Designing a minibinder for an Acinetobacter plasmid pRiA4b ORF-3 family protein

The target is a plasmid pRiA4b ORF-3 family protein from Acinetobacter, or possibly one domain of it.

Target sequence: LKSSDEVFQLKISLLGSDPEIWRTIQISSAATLSRLHKAIQSAFDWEDSHLHEFTTIKHEKINKRQKLKEVLRVGKKIIYTYDLSL

Starting binder sequence: GYELDPEGRGTVPPEALDRSPRGLPGVRINALAGVDPTDRESVRAALRRELAAFRLMKNRERRRRKVAAAERLLAEVDRRDPADIYRELAAALQ

Modelled complex:
């Protein structure tokens, strides 16, 4: 379909942490946000046992079925929240 | 919450994505991006960051194991070659 798969390099950092807690991942721009969720879980070695969501920086929910290339661009940050209960 | 910051967009060879290891095709994870393995302070900062991240793990036994490994490496970082400490940290991240 597309020649080479384009990838995003994403820095995933915990807001307000000191020291800054982060991982960098590379992931296909054609991946869905649901796939990104799994990648984030793996990057921090979490067990995917809690609710999650993605939002814009203005806290507008983003549909997890959307592809990264549809919602991300360099310089445009989004928010991932995990363990929404309590 | 976690902030996701797209730092770049590029093209990778298809074979690199097709051969992505560890059960997540098309994903690469780099916990040590930007770490200079020959710079003791760079390696120390990475150890402190990774220790903080390991403490967030939910699985008690895995958390205990990873925390202990990072704490041991921190205790040794001033008296061992930082490149060796870096390699052991990379191994602990699996």
């Amino acid at each position: 379909l597309k020649s080479s798969d384009e990838v995003f390099q994403l820095k995933i950092s915990l807001l307000g942490s000191d020291p800054e807690i982060w991982r960098t991942i590379q992931i296909s721009s054609a991946a869905t946000l649901s796939r990104l969720h799994k990648a984030i879980q793996s990057a921090f070695d979490w067990e995917d046992s809690h609710l999650h969501e993605f939002t814009t920086i203005k806290h507008e929910k983003i549909n997890k079925r959307q592809k990264l290339k549809e919602v991300l661009r360099v310089g445009k940050k989004i928010i991932y929240t995990y363990d929404l209960s309590l | 919450g976690y902030e996701l910051d797209p730092e770049g967009r590029g093209t990778v060879p298809p074979e690199a994505l097709d051969r992505s290891p560890r059960g997540l095709p098309g994903v690469r994870i780099n916990a040590l991006a930007g770490v200079d393995p020959t710079d003791r302070e760079s390696v120390r900062a990475a150890l402190r960051r990774e220790l903080a991240a390991f403490r967030l793990m939910k699985n008690r036994e895995r958390r205990r194991r990873k925390v202990a490994a990072a704490e041991r490496l921190l205790a040794e970082v001033d008296r061992r070659d930082p490149a060796d400490i870096y390699r052991e940290l990379a191994a602990a991240l699996q």

All structures and binding effects described here are computed, and none is measured.

Trial 1. Three swaps are made in the binder: glycine 1 to glutamine, valine 12 to methionine and isoleucine 29 to glutamate. The variant ranks worse than the starting design. Originally, Gly1 makes a backbone hydrogen bond with target Leu15, Val12 touches target Val7, and Ile29 rests on target Ile25, Ser42 and Ala43. The variant cannot be placed reliably, so its contacts are unknown. A charge on the largely nonpolar patch under position 29 is one plausible cause. The starting design remains the current lead.

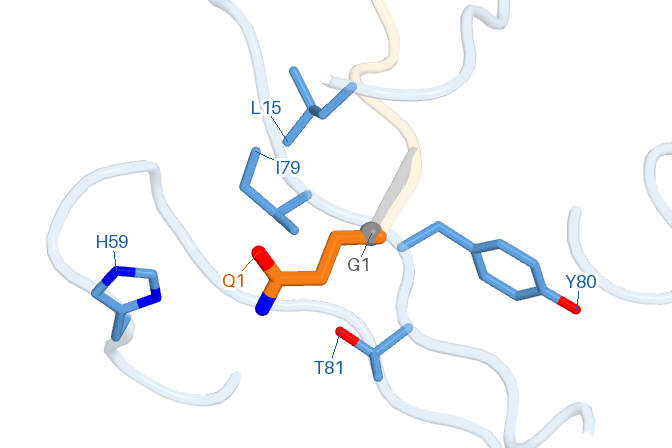
Glycine 1 to glutamine near target Leu15, Ile79 and Tyr80, with the old side chain gray, the new one orange and target residues blue. Only one of the repeated predictions is pictured each time, with dashes for its possible hydrogen bonds; the discussion ignores those that don't recur across predictions.

Trial 2. Changing proline 6 to valine is predicted to strengthen binding greatly. Pro6, in the binder's first strand, lies against target Phe8, Leu10, Leu72, Arg73 and Lys76. Val6 instead packs on target Ile12 and Ile78 and pairs with the Ile78 backbone. The strand has slid by two residues, so binder Leu4 takes the site Tyr2 held, and Tyr2 pairs with target Tyr82. Proline lacks an amide hydrogen, whereas valine has one and favors strands, which probably permits the new register. This becomes the current lead.

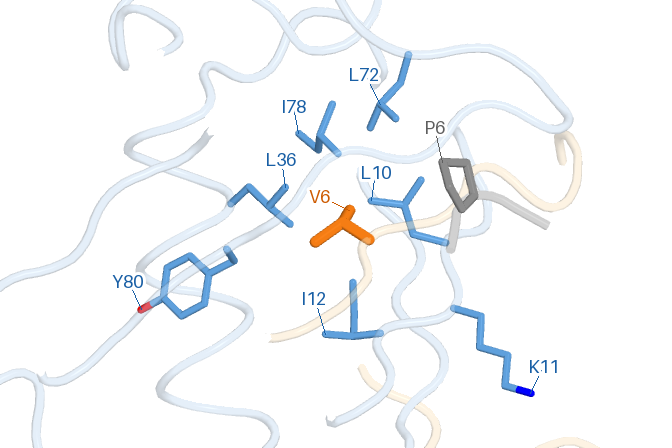
Proline 6 to valine, with the old binder laid onto the new pose, near target Leu10, Ile12 and Ile78.

Trial 3. With glycine 8 to valine, lysine 58 to glutamate and leucine 93 to aspartate, the design is expected to be a much stronger binder. Val8 keeps glycine's backbone bonds to target Gly75 and Lys76 and adds packing against target Phe8, Leu10, Leu72, Arg73 and Val74, roughly where Pro6 once sat. Glu58 gives up lysine's salt bridge to target Asp83 but hydrogen bonds to target Tyr82 and the backbones of Asp45 and Glu47, despite the like charge of Glu47. Position 93 only grazes target Arg23 in either form. The filled pocket and the new bonds could both contribute, and all three swaps are carried forward.

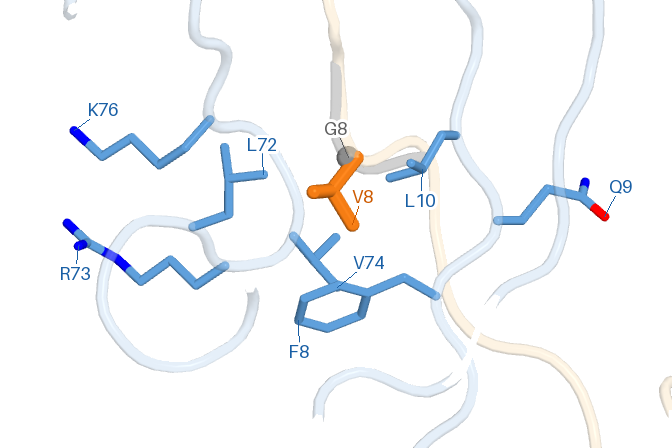
Glycine 8 to valine among target Phe8, Leu10, Leu72, Arg73 and Val74.

Trial 4. The swap of proline 25 to isoleucine is predicted to be harmless, with no real gain. Both versions of this loop residue hydrogen bond to target Arg35 through the backbone, which may explain why the side chain matters little. The current lead is kept.

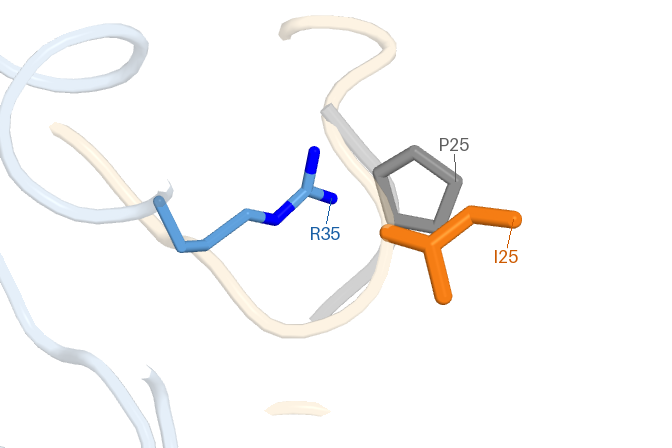
Proline 25 to isoleucine beside target Arg35.

Trial 5. Turning leucine 4 to lysine is predicted to destabilize the complex severely. Leu4 sits among target Ile12, Ser13, Leu14, Phe44, Trp46 and Tyr80. Lys4 has the same neighbors and keeps the backbone pairing with Tyr80, but brings a positive charge into a hydrophobic pocket with no acidic partner. The cost of stripping water from that charge is the likely reason, and the swap is dropped.

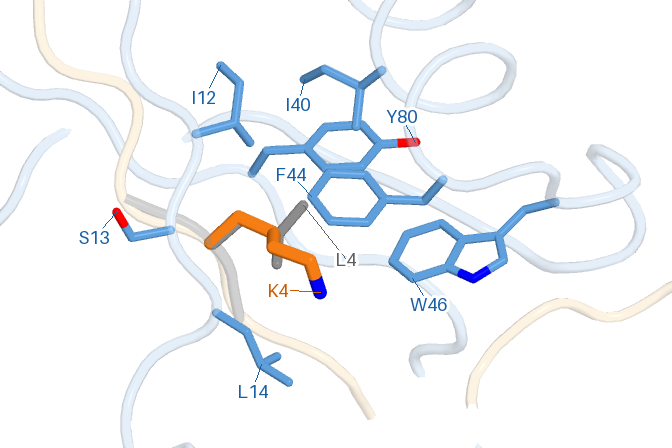
Leucine 4 to lysine among target Ile12, Leu14, Phe44, Trp46 and Tyr80.

Trial 6. A variant combining alanine 31 to glutamate with arginine 49 to tryptophan ranks worse. Glu31 touches target Arg23 as alanine does, without forming a salt bridge. Trp49, in the binder's first helix, keeps arginine's contact with target Trp22 and removes a positive charge near Arg23. These contacts do not explain the decline. Neither swap is kept.

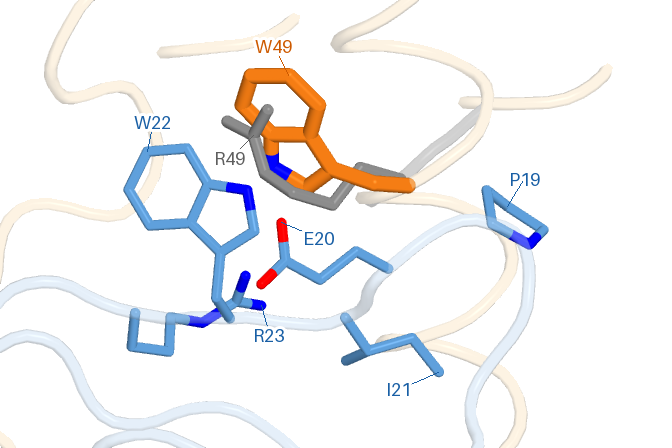
Arginine 49 to tryptophan near target Glu20, Trp22 and Arg23.

Trial 7. Together, valine 27 to leucine and asparagine 30 to tyrosine leave predicted binding about the same. Leu27 covers target Ile27 and Ala39 just as valine does. Tyr30, in the second strand, retains the backbone pairing with target Thr24 and adds packing on Thr24 and Gln26, plus a hydrogen bond to Gln26. Binder Leu24, however, loses touch with target Lys38 and Ala39, so gains and losses may cancel. The current lead stands.

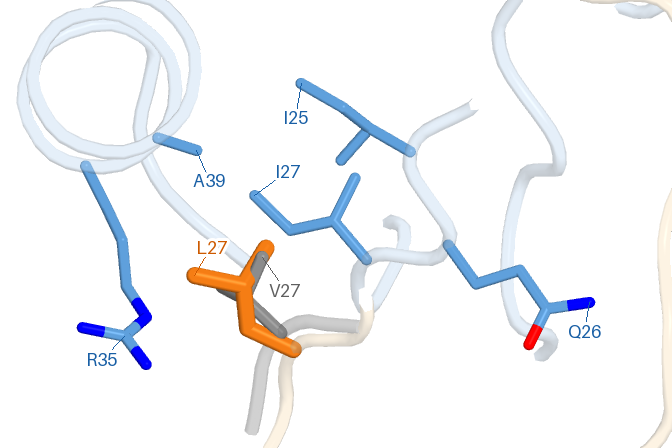
Valine 27 to leucine near target Ile25, Ile27 and Ala39.

Trial 8. The swaps are tyrosine 2 to phenylalanine, aspartate 5 to glutamate and valine 8 to methionine, and the design ranks about level with the current lead. Phe2 stays on target Leu14 and Trp46 while trading side-chain contact with target Tyr82 for Leu84. Glu5 preserves the salt bridge to target Lys77, and Met8 occupies the same pocket as valine. Each swap conserves the chemistry of its site, which fits the flat result. None is adopted.

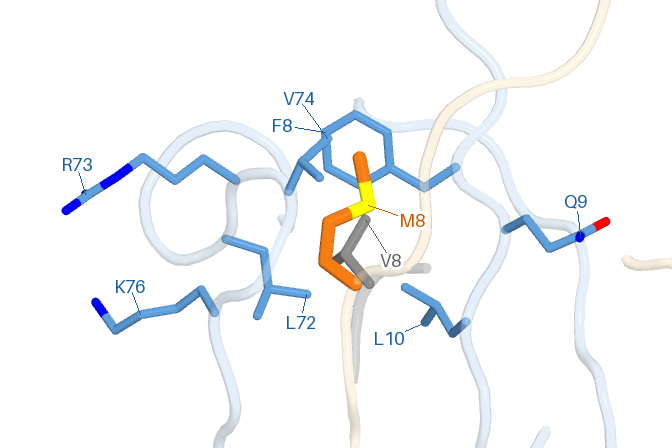
Valine 8 to methionine among target Phe8, Leu10, Leu72 and Val74.

Trial 9. Pairing tyrosine 2 to leucine with methionine 57 to valine is predicted to be helpful. Leu2 keeps the packing on target Leu14 and Trp46 and the backbone bond to Tyr82, and its side chain meets Leu84 in place of Tyr82. Val57 touches target Asp45, as methionine does. Nearby, binder Glu58 gains a hydrogen bond to target His50 and contact with Leu84, and binder Glu3 reaches target Thr81. Smaller side chains may let this end of the interface settle, though neither swap can be credited alone. Both enter the current lead.

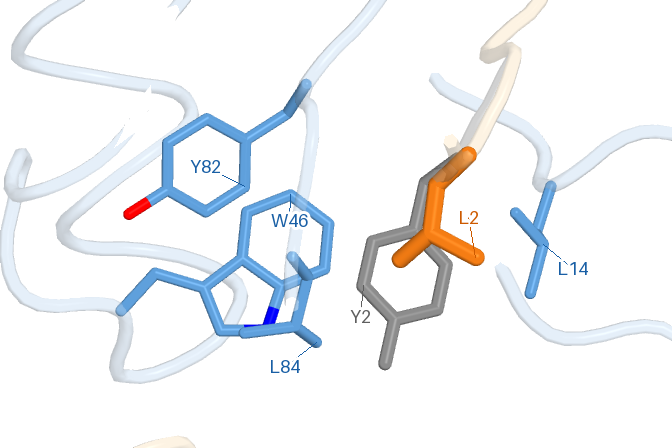
Tyrosine 2 to leucine beside target Leu14, Trp46, Tyr82 and Leu84.

Trial 10. The set of glutamate 7 to aspartate, glutamate 50 to leucine and alanine 52 to leucine is predicted to weaken binding. Asp7 keeps the backbone bond to target Lys11 and the contact with Lys77, while Leu52 lies on target Pro19 and Ile21 as alanine does. Leu50 cannot form glutamate's salt bridge with target Arg23 and hardly reaches it. That loss is a plausible cause, although binder Val8 and Asn30 also lose backbone bonds, to target Lys76 and Thr24 respectively. The set is discarded.

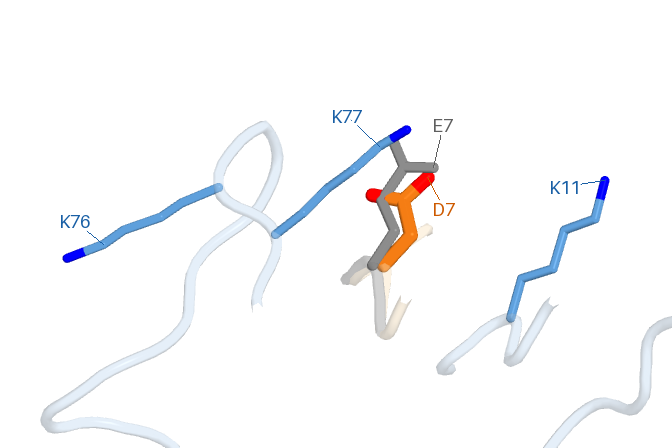
Glutamate 7 to aspartate near target Lys11, Lys76 and Lys77.

Trial 11. Glutamate 7 to aspartate, now with arginine 9 to glutamine, is predicted to be neutral. Asp7 again keeps glutamate's contacts. Gln9 retains the backbone pairing with target Gln9 and removes a like charge beside target Lys11, but binder Val8 loses its backbone bonds to target Gly75 and Lys76. Since Asp7 is tolerated here, the previous decline more likely involves position 50 or 52. The current lead is unchanged.

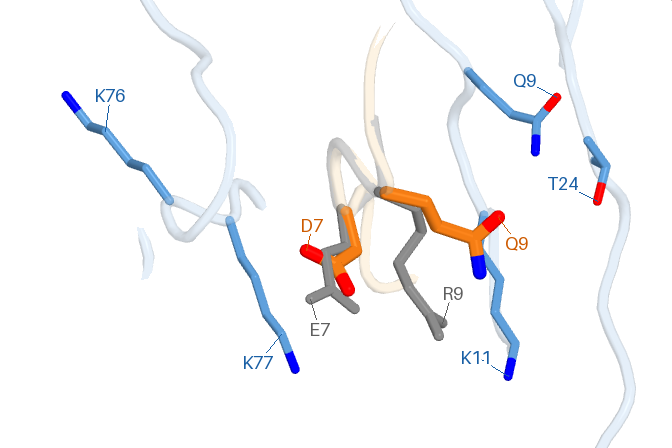
Glutamate 7 to aspartate and arginine 9 to glutamine near target Gln9, Lys11 and Lys77.

Trial 12. A design carrying valine 6 to glutamate and glutamate 7 to tyrosine is expected to be a far weaker binder. Glu6 abandons valine's site on target Ile12 and Ile78 and takes over the backbone pairing with target Lys11 from position 7. Tyr7 enters the pocket of target Phe8, Leu10 and Leu72 that Val8 normally fills, and binder Leu2 loses its bond to target Tyr82. Neighboring side chains on a strand point in opposite directions, so reversing the nonpolar and charged positions probably forces the strand out of register. Both swaps are dropped.

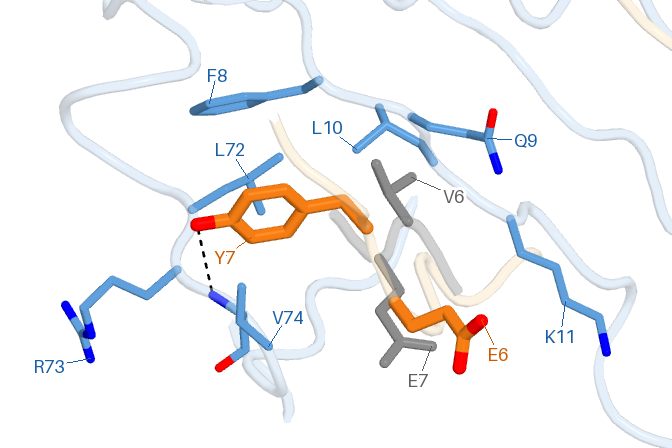
Valine 6 to glutamate and glutamate 7 to tyrosine, with the old binder laid onto the new pose, near target Phe8, Leu10, Lys11 and Leu72.

Trial 13. Combining leucine 4 to tyrosine, aspartate 5 to glutamate and phenylalanine 54 to leucine is predicted to be very harmful. Tyr4 remains in leucine's pocket but loses target Ile12, and binder Leu2 comes away from target Trp46. Glu5 keeps the salt bridge to target Lys77, and Leu54 loses phenylalanine's marginal contact with target Arg23. Because Glu5 is tolerated in trial 8, the bulky, polar-tipped ring at position 4 is the main suspect, though Leu54 could disturb the binder's own fold. The current lead stays.

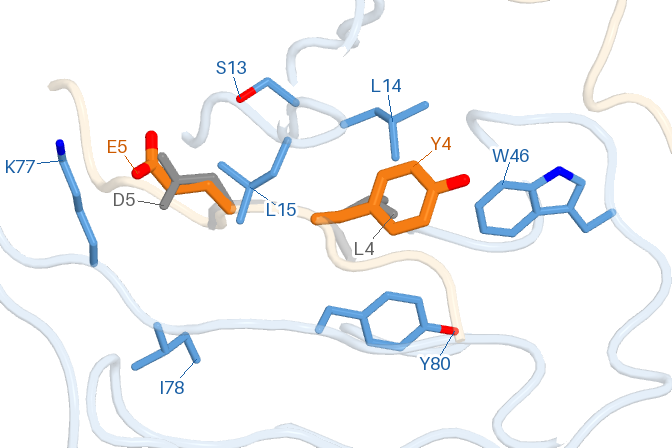
Leucine 4 to tyrosine and aspartate 5 to glutamate near target Leu14, Trp46, Lys77 and Tyr80.

Trial 14. With leucine 4 to methionine, leucine 24 to phenylalanine and alanine 31 to tyrosine, the design ranks about the same. Met4 keeps leucine's hydrophobic partners, including target Ile12, suggesting that a flexible nonpolar chain suits the pocket. Phe24 extends its contacts from target Lys38 and Ala39 to Arg35 and Ser42, and Tyr31 adds target Ala43 to its contact with Arg23. The extra loop contacts bring no evident benefit, and nothing is carried forward.

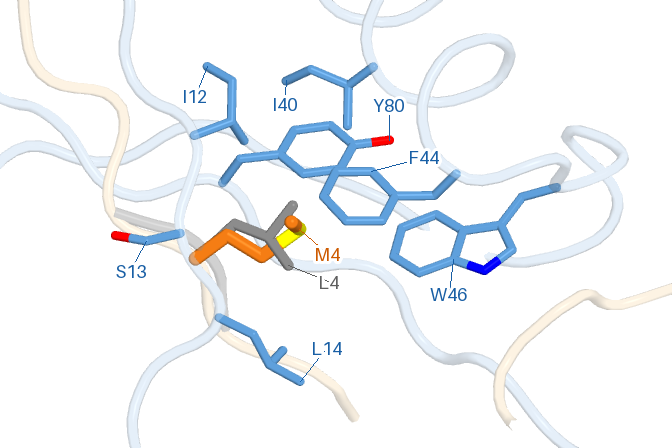
Leucine 4 to methionine among target Ile12, Leu14, Phe44 and Trp46.

Trial 15. Changing leucine 2 to tyrosine, valine 8 to glycine and leucine 24 to valine is predicted to destabilize the complex. Gly8 keeps its backbone bonds but empties the pocket at target Phe8, Leu10 and Leu72. Tyr2 turns from target Leu84 back to Tyr82, and Val24 loses target Lys38. Binder Glu58 also loses hydrogen bonds to target Ser49 and His50. The result is consistent with useful roles for Val8 and Leu2, without separating them. The current lead is retained.

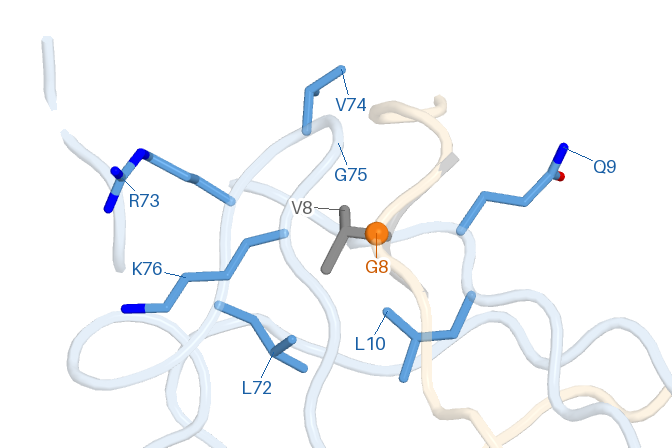
Valine 8 to glycine near target Leu10, Leu72, Gly75 and Lys76.

Trial 16. A variant with valine 6 to glutamate, glutamate 7 to phenylalanine and arginine 9 to threonine ranks far worse. Glu6 leaves target Ile12 and Ile78 and makes only glancing contacts. Phe7 moves onto target Leu10 and Leu72, Thr9 onto target Phe8, and all three positions lose their backbone pairing. As in trial 12, a charge at position 6 beside an aromatic at 7 appears to dislodge the strand. The variant is set aside.

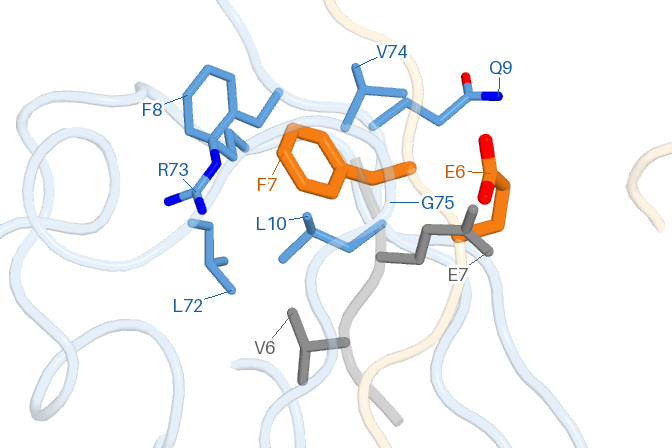
Valine 6 to glutamate and glutamate 7 to phenylalanine, with the old binder laid onto the new pose, near target Phe8, Leu10 and Leu72.

Trial 17. Alanine 53 to serine is predicted to make little difference. In the first helix, alanine only brushes target Ile21 and Arg23, whereas serine hydrogen bonds to Arg23. Such a bond may merely replace one with water. The current lead keeps alanine.

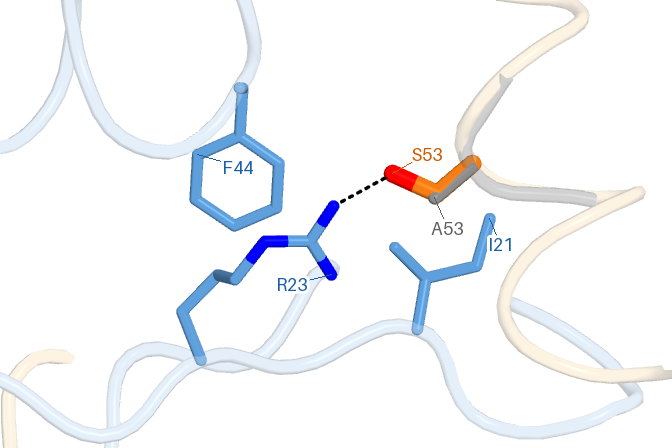
Alanine 53 to serine near target Ile21, Arg23 and Phe44.

Trial 18. Switching arginine 9 to isoleucine is predicted to be harmless but no improvement. Ile9 preserves the backbone pairing with target Gln9, packs on Gln9 and Lys11, and removes the like charge near Lys11. With glutamine also tolerated, this position seems to contribute mainly through its backbone. The swap is not adopted.

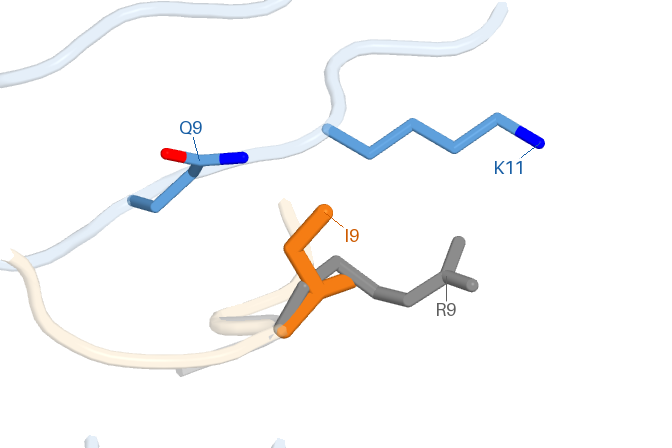
Arginine 9 to isoleucine beside target Gln9 and Lys11.

Trial 19. The design with leucine 4 to valine, leucine 17 to serine and arginine 55 to tyrosine ranks about even with the current lead. Val4 loses target Ser13 and Leu14 but holds Ile12, Phe44, Trp46 and Tyr80, so a smaller aliphatic residue appears adequate. Ser17 gives up leucine's packing on target Val7, Gln26 and Ile27, suggesting that this loop contact is dispensable. Position 55 scarcely meets target Leu86 in either form. These swaps are not kept.

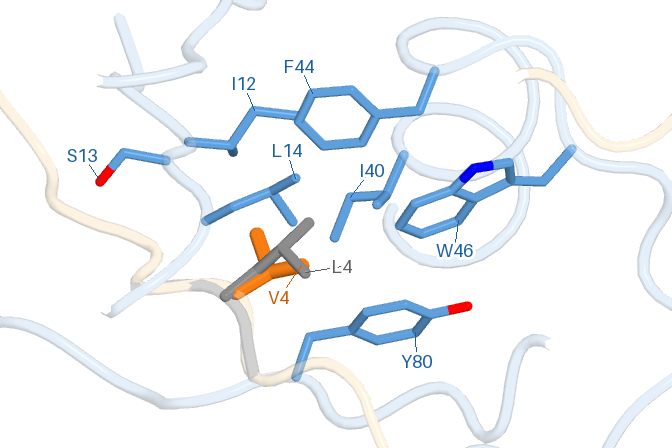
Leucine 4 to valine among target Ile12, Phe44, Trp46 and Tyr80.

The best design overall comes from trial 9 and ranks far better than the start, with a confidently predicted interface. It carries tyrosine 2 to leucine, proline 6 to valine, glycine 8 to valine, methionine 57 to valine, lysine 58 to glutamate and leucine 93 to aspartate.

Final binder sequence: GLELDVEVRGTVPPEALDRSPRGLPGVRINALAGVDPTDRESVRAALRRELAAFRLVENRERRRRKVAAAERLLAEVDRRDPADIYRELAAADQ

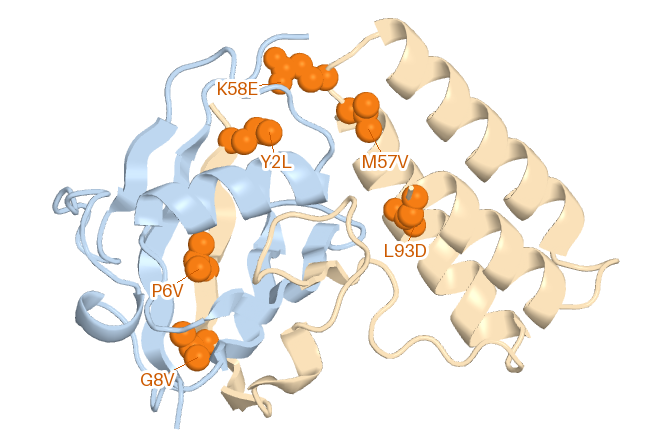
The whole final complex, with the target pale blue, the binder pale orange and side chains that differ from the start as orange spheres.

The predictions favor a binder whose first strand pairs with target strands on both sides and points nonpolar side chains inward from positions 2, 4, 6 and 8. The best design has leucine at 2, against target Leu14, Trp46 and Leu84. Position 4 suits leucine, methionine or valine near target Phe44 and Trp46. Position 6 favors valine against target Ile12 and Ile78, and position 8 takes valine or methionine beside target Phe8, Leu10 and Leu72. Between them, positions 5 and 7 accept either acidic residue near target Lys77, and position 9 is permissive.

Beyond the strand, the favored design keeps Glu50 paired with target Arg23 and Glu58 hydrogen bonded to the target loop from Asp45 to His50, though neither is tested alone. Extra contacts at binder positions 24, 30, 31 and 53 bring no predicted gain. The predictions argue against lysine and probably tyrosine at 4, proline at 6, probably glycine at 8, and glutamate at 6 combined with an aromatic at 7, which reverses the strand's alternation of nonpolar and polar side chains.